The target was a DUF1311 domain-containing protein from Pseudomonadota. Its binding site spanned a set of strands rich in hydrophobic side chains, the adjoining loops, and a helical surface bearing charged and polar groups.

The target sequence was: MTAALVGGTALAAEPSGPSFSCARVEPGGIERMICTDPALSALDRKLAGVYGEAARKVKNEHPPSLKAEQRGWIKGRNDCWKAADQRACVEEQYRLRIAELQARYRLVPAIGPVRFACDGHAANALTATFFETDPPTMIAERGDAVSLMIGQPAASGARYQGRNESFWEHQGEARVTWGYGAPEMTCRKAP

The starting binder, a 122-residue nanobody, was: QVQLVESGGGLVQPGGSLRLSCAASGFTSSMNPMGWYRQAPGKQRELVARFLFSLLTKYADSVKGRFTISGDNAKNTVYLQMNSLKPEDTAVYYCNARRPDLGSVSDLYDYWGQGTQVTVSS

Predicted starting complex, target first:
């Protein structure tokens, strides 16, 4: 290669592999798949950057949860060997984790917070913040409880689903469940 | 290939109405923030209205009460109903959609239409 590469026509660096070493990964395993698939490697590099930014924001967190959660997430990603479509499983795990960290640690633009009064009572309040992530996310707060919810396909309006919570806006009104087995509330925007 | 196609611009007298439409294609998600911006000659492009879903809309102060943004997330389409038009509303109106940039931790990438001219004059 000649010195004609002197900065004038620098191509973007070729995508490298993932953020982890591929030298010792198990043959036929999930990490090997990530290493040999440029799109999955790119998702891994993005997650590493997102994790790094989140870690910088919470350096004094107590109890420290981000690092332990990330180790658990990696184990869960590697459990994709159990899936019928392993590649789709891995890709989905990356997309969801990236969006989760971006929302939880406020790494992307947000809309809100928006206050809601539920079942006609201002004291029955819920506060929601919506994040420009892919998939879309929101964080809802009710009293001291917090729920991160993931956007879902819907025929109309906007629908989000958390672990035991749901939020579905339709025609200016939100239907909310808060907790396992909880009755549905009708919520409207409040000042 | 993401594409935004605007329609509905034109010439109208003060006090008149127009309805702008924007259809987006090439997105993999049906819930993308969309909006309208405008740019008058010699001025910077400015936000007119943004739409995420019917409970989450935002308007520039200069158009509140006169303009209504709405949309159909399943079709990636947004509409701007413009009533009580004034000469100062004359501008090129641009449809906008935003997506996370894969190559960035936090940046969003804006997609723009080619624009549709709205002219309000007697």

Residues were numbered sequentially along each chain, not by an antibody scheme. All structures and outcomes were computational predictions, assessed at the interface, and none was measured. Each candidate was built on and compared with the best design so far, termed the template.

The first candidate combined L102S and V105G in CDR3, and the modelled interface improved. Binder L102 had only grazed target L43 and K46, and serine made no stable contact. V105 had rested against target G49, V50 and E53, with a backbone hydrogen bond to Q102, whereas glycine bonded to target K46. Binder D101 also gained a salt bridge to K46, and S106 gained hydrogen bonds to target E53, although P100 lost contact with target T133. The loop appeared to trade packing for polar bonds suited to the helical surface. Neither replacement could be credited alone, and both entered the template.

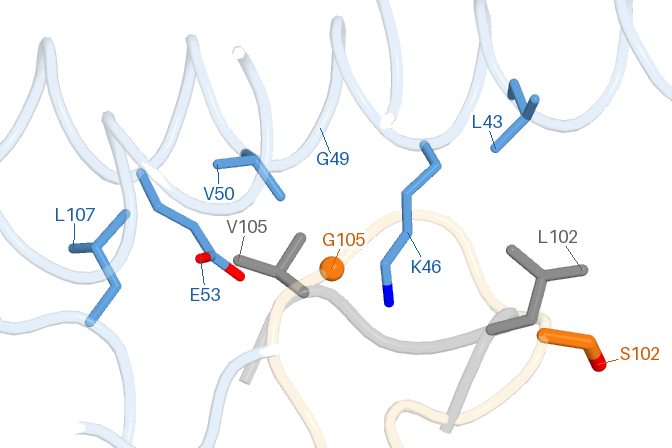
L102S and V105G near target K46, V50 and E53, with old side chains in gray, new ones in orange and target residues in blue. Throughout, dashed lines are the polar contacts of just the one model drawn; the text goes by what most predictions agree on, which may be fewer bonds.

Pairing S29L in CDR1 with F53W in CDR2 was predicted to be severely damaging. Binder S29 had lightly touched target D134 and P136, while F53 had packed against target F130, A158 and E169. The candidate could not be placed reliably on the target. Tryptophan may have been too bulky, but its effect was not separated from that of S29L.

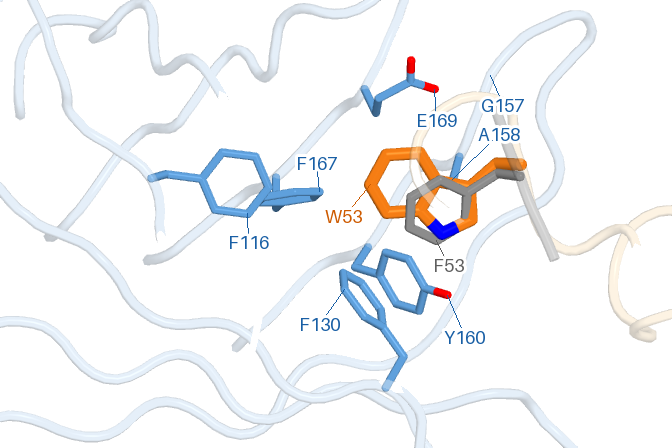
F53W among target F130, A158, Y160 and E169.

With F53H alone, the modelled interface deteriorated sharply, and no dependable binding arrangement emerged. Histidine retains a flat ring but is smaller and more polar, which suggested that the surface around target F130 and A158 favored the nonpolar ring of phenylalanine.

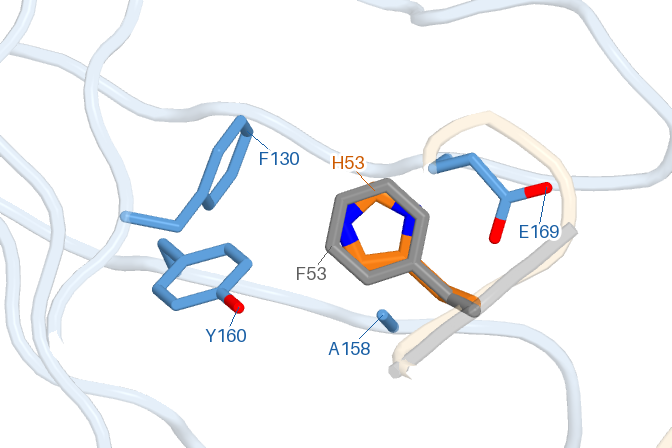
F53H beside target F130, A158, Y160 and E169.

G105A in CDR3 was predicted to be highly damaging. The glycine backbone had bonded to target K46, and adding a methyl group left the binder's position uncertain. Size alone was a poor explanation, since the starting design had accommodated valine here. The revised loop may instead have relied on a backbone conformation most accessible to glycine.

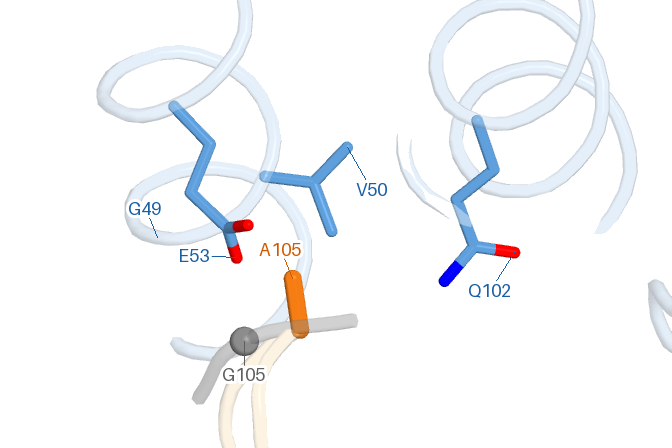
G105A near target G49, V50, E53 and Q102.

The CDR3 replacement L108K caused a large deterioration in the modelled interface. Leucine had lain against target P109 and E132. Although lysine might in principle have paired with that glutamate, no credible complex was obtained, implying that nonpolar packing mattered more here than complementary charge.

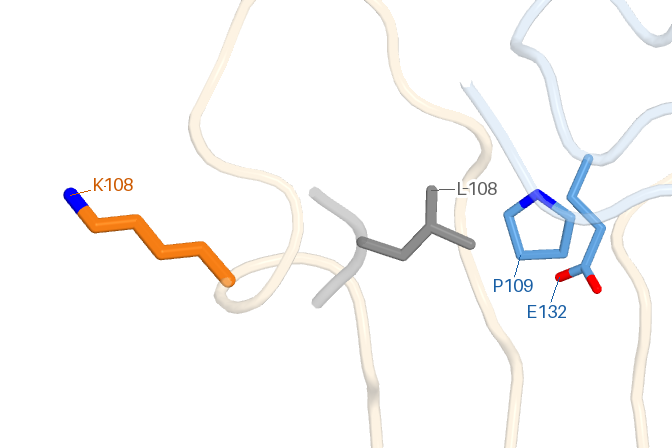
L108K overlaid on the earlier design's pose, beside target P109 and E132.

S54A in CDR2 was predicted to be advantageous. Serine had formed hydrogen bonds to target E169 and the backbone of G172, whereas alanine only brushed these residues and Q171. The contacts did not explain the gain, though the bonds may not have repaid the cost of removing water from the hydroxyl. A54 was carried forward.

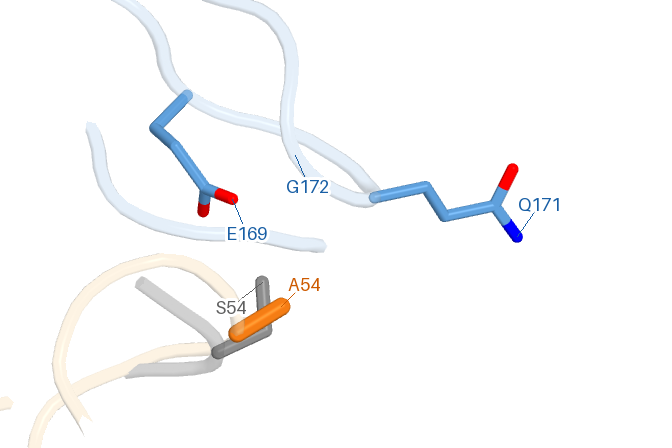
S54A next to target E169, Q171 and G172.

When G103S was introduced into CDR3, the modelled interface deteriorated greatly. Glycine had made only marginal contact with target K46, and serine found no steady partner. Binder D107 gained a salt bridge to K46, but T28 and R99 lost their polar bonds to target D134, and P33 its packing against target I111. These scattered changes suggested that restricting the loop had shifted the binder's fit.

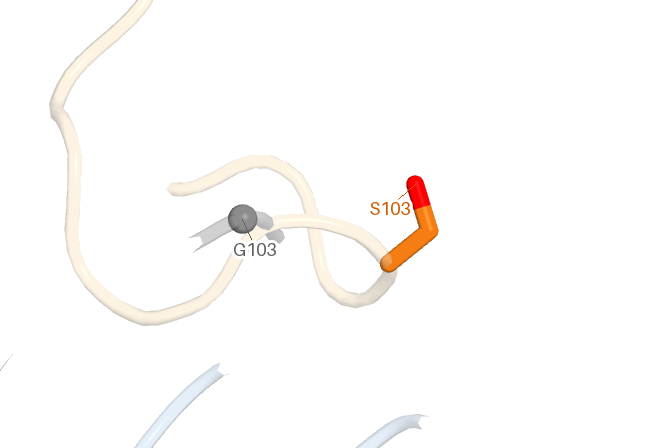
G103S with the old binder overlaid on the new pose and no target residue near enough to draw.

The CDR1 replacements M31L and N32R together improved the modelled interface. Leucine kept methionine's contacts with target P136, A158 and Y160 but not G151. N32 had grazed target T133, while arginine made no persistent contact, and binder R99 lost its salt bridge to target D134. No new contact accounted for the result. The less flexible leucine may have suited this hydrophobic patch, but its contribution was not isolated. Both replacements joined the template.

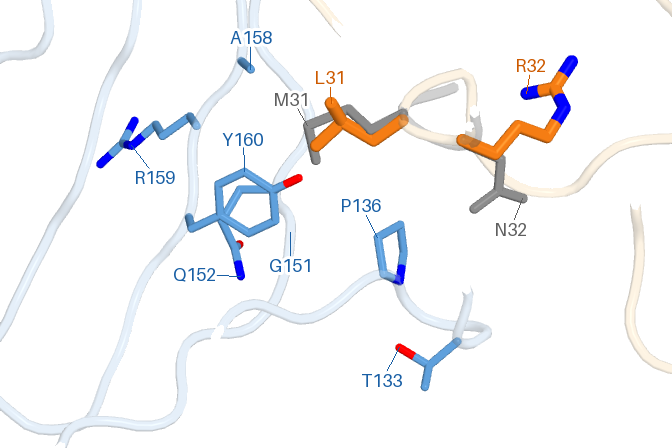
M31L and N32R near target T133, P136, A158 and Y160.

A candidate carrying S29R in CDR1 and L56G in CDR2 was predicted to be severely damaging to the interface. S29 had rested on target P136, and L56 had covered target I111, V114 and F130. No reliable pose remained. Removing leucine from that nonpolar cluster was a plausible cause, although the large, charged arginine could also have contributed.

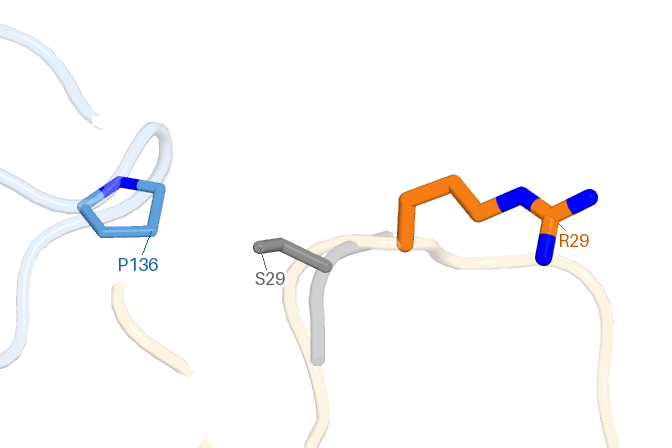
S29R overlaid on the earlier design's pose, beside target P136.

L56H by itself made the modelled interface deteriorate drastically. With a polar ring in place of the leucine that had faced target I111, V114 and F130, the binder had no well-defined placement. This supported a need for hydrophobic packing at position 56.

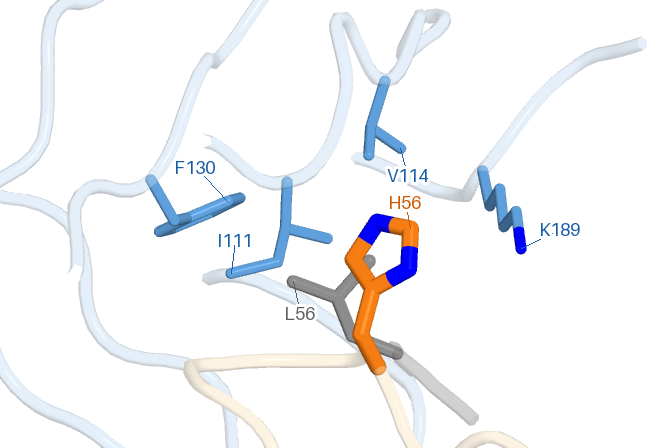
L56H among target I111, V114, F130 and K189.

S104G and G105V, combined in CDR3, were predicted to be strongly damaging. Position 104 lost its backbone hydrogen bond with target V50 and merely skimmed K46. Valine recovered its original contacts with target G49, V50, E53 and Q102 in place of the bond to K46, and binder L31 reached target G151. However, binder S106 lost its backbone bond to target E53 and its packing against Q102. The added packing apparently did not compensate for the disturbed backbone bonds.

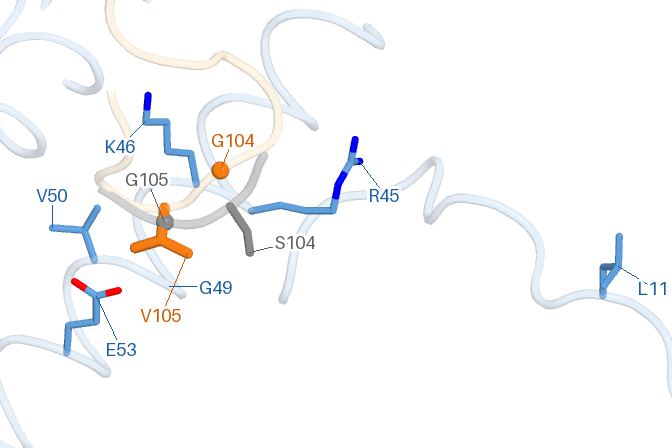
S104G and G105V near target K46, G49, V50 and E53.

Combining F53N in CDR2 with P100H in CDR3 produced a steep deterioration in the modelled interface. The pair removed the ring that had met target F130, A158 and E169 and the proline that had met target D134, and the resulting complex was uncertain. The outcome agreed with the earlier sensitivity of position 53, though losing proline's rigidity may also have mattered.

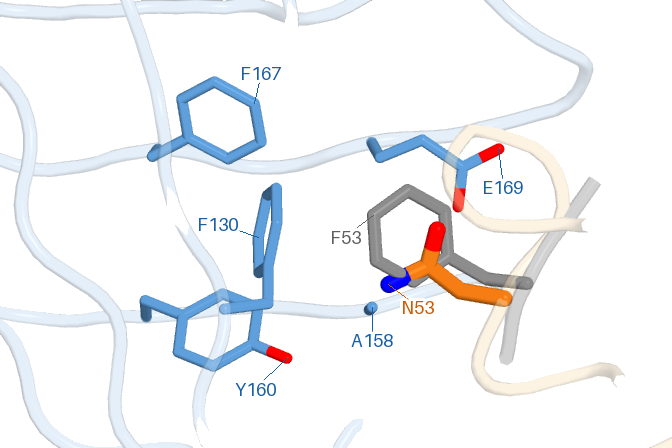
F53N among target F130, A158, Y160 and E169.

For F53L in CDR2 with S106M in CDR3, the predicted effect was very damaging, and no trustworthy pose was found. Leucine preserved hydrophobicity but not the aromatic shape that had met target F130. Methionine lacked the hydroxyl of S106, a residue that had bonded to target E53 and Q102 while fitting against L107. Either loss could have been responsible.

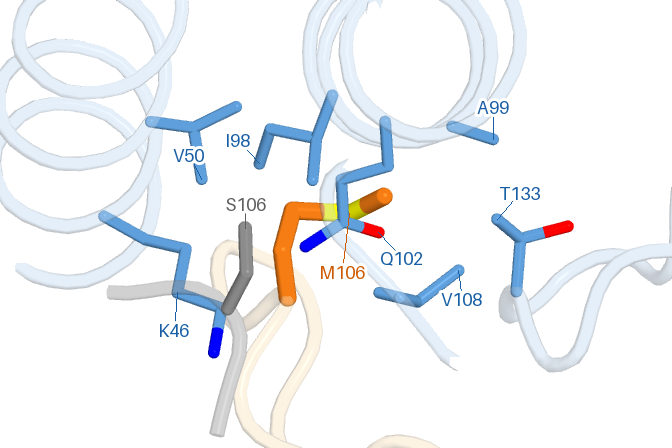
S106M overlaid on the earlier design's pose, near target V50, Q102 and V108.

D101S in CDR3 was predicted to be tolerated, leaving the interface essentially unchanged. Both residues bonded to target K46 through the backbone, and the earlier salt bridge was already absent from the template, which probably made the charge dispensable. The template retained D101.

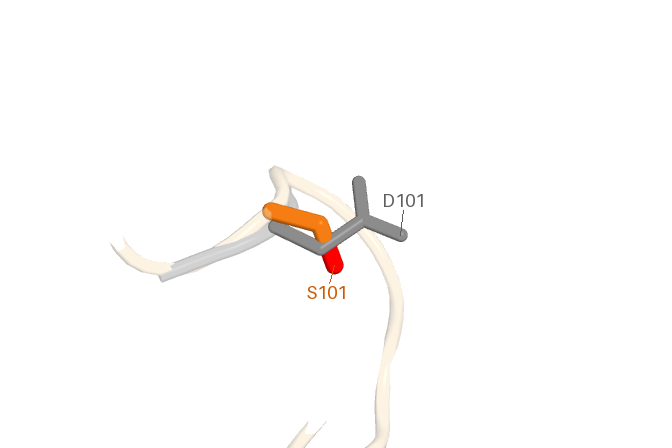
D101S, with no target residue near enough to draw.

With L31F in CDR1 and A54S in CDR2, the modelled interface deteriorated substantially. Phenylalanine kept leucine's contacts and added target G151, while serine restored the hydrogen bonds to target E169 and G172. Binder R32 gained a salt bridge to target D134, but P33 lost contact with target I111. Additional contacts thus did not ensure a better prediction. Reversing the advantageous S54A probably contributed, and the role of L31F remained unresolved.

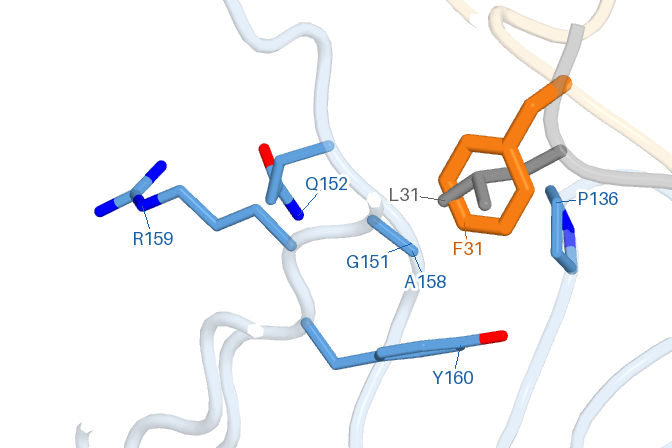
L31F beside target P136, G151, A158 and Y160.

A54L in CDR2 together with S106H in CDR3 was predicted to be highly damaging. Leucine packed against target Q171, where alanine had scarcely touched the surface. Histidine lost serine's hydrogen bonds to target E53 and Q102 and only grazed E53 and L107. Binder G105 also lost its bond to target K46, although P100 regained target T133. Disruption of the CDR3 bonds was a likely cause, but harm from A54L could not be excluded.

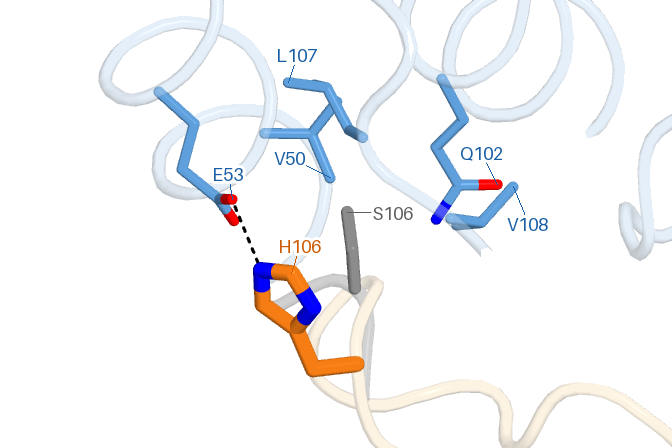
S106H near target E53, Q102 and L107.

The best design overall carried M31L, N32R, S54A, L102S and V105G. Its interface was predicted with confidence and was greatly improved over that of the starting binder.

Its sequence was: QVQLVESGGGLVQPGGSLRLSCAASGFTSSLRPMGWYRQAPGKQRELVARFLFALLTKYADSVKGRFTISGDNAKNTVYLQMNSLKPEDTAVYYCNARRPDSGSGSDLYDYWGQGTQVTVSS

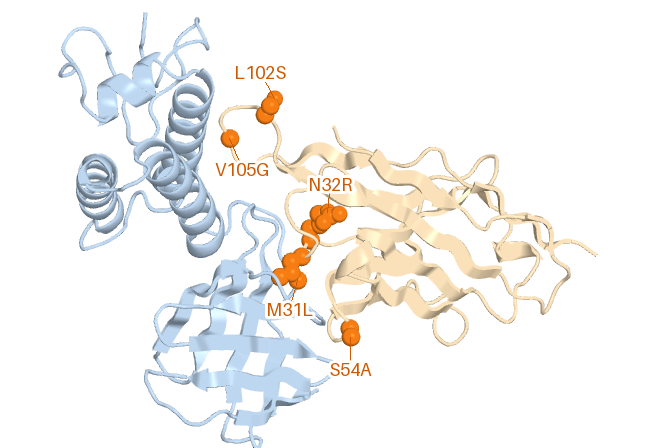
The final complex, with the target in pale blue, the binder in pale orange and side chains that differ from the start as orange spheres.

Taken together, the predictions favored hydrophobic side chains against the target's strands and loops. Binder F53 supplied a phenyl ring against target F130 and A158, and leucines served at position 56 against target I111, V114 and F130, at 108 against target P109, and at 31 against target P136 and Y160. Binder L52 and L55 extended this packing and R98 paired with target E132, although none of the three was varied. Alanine was preferred to serine at position 54.

Against the helical surface, the predictions favored small CDR3 residues: glycine at 103 and 105, backbone hydrogen bonds to target K46 and V50, and a serine at 106 bonded to target E53 and Q102. Position 101 accepted either aspartate or serine. They argued against polar or charged replacements at 53, 56 and 108, against adding side chains to the two glycines, and against valuing extra contacts for their own sake.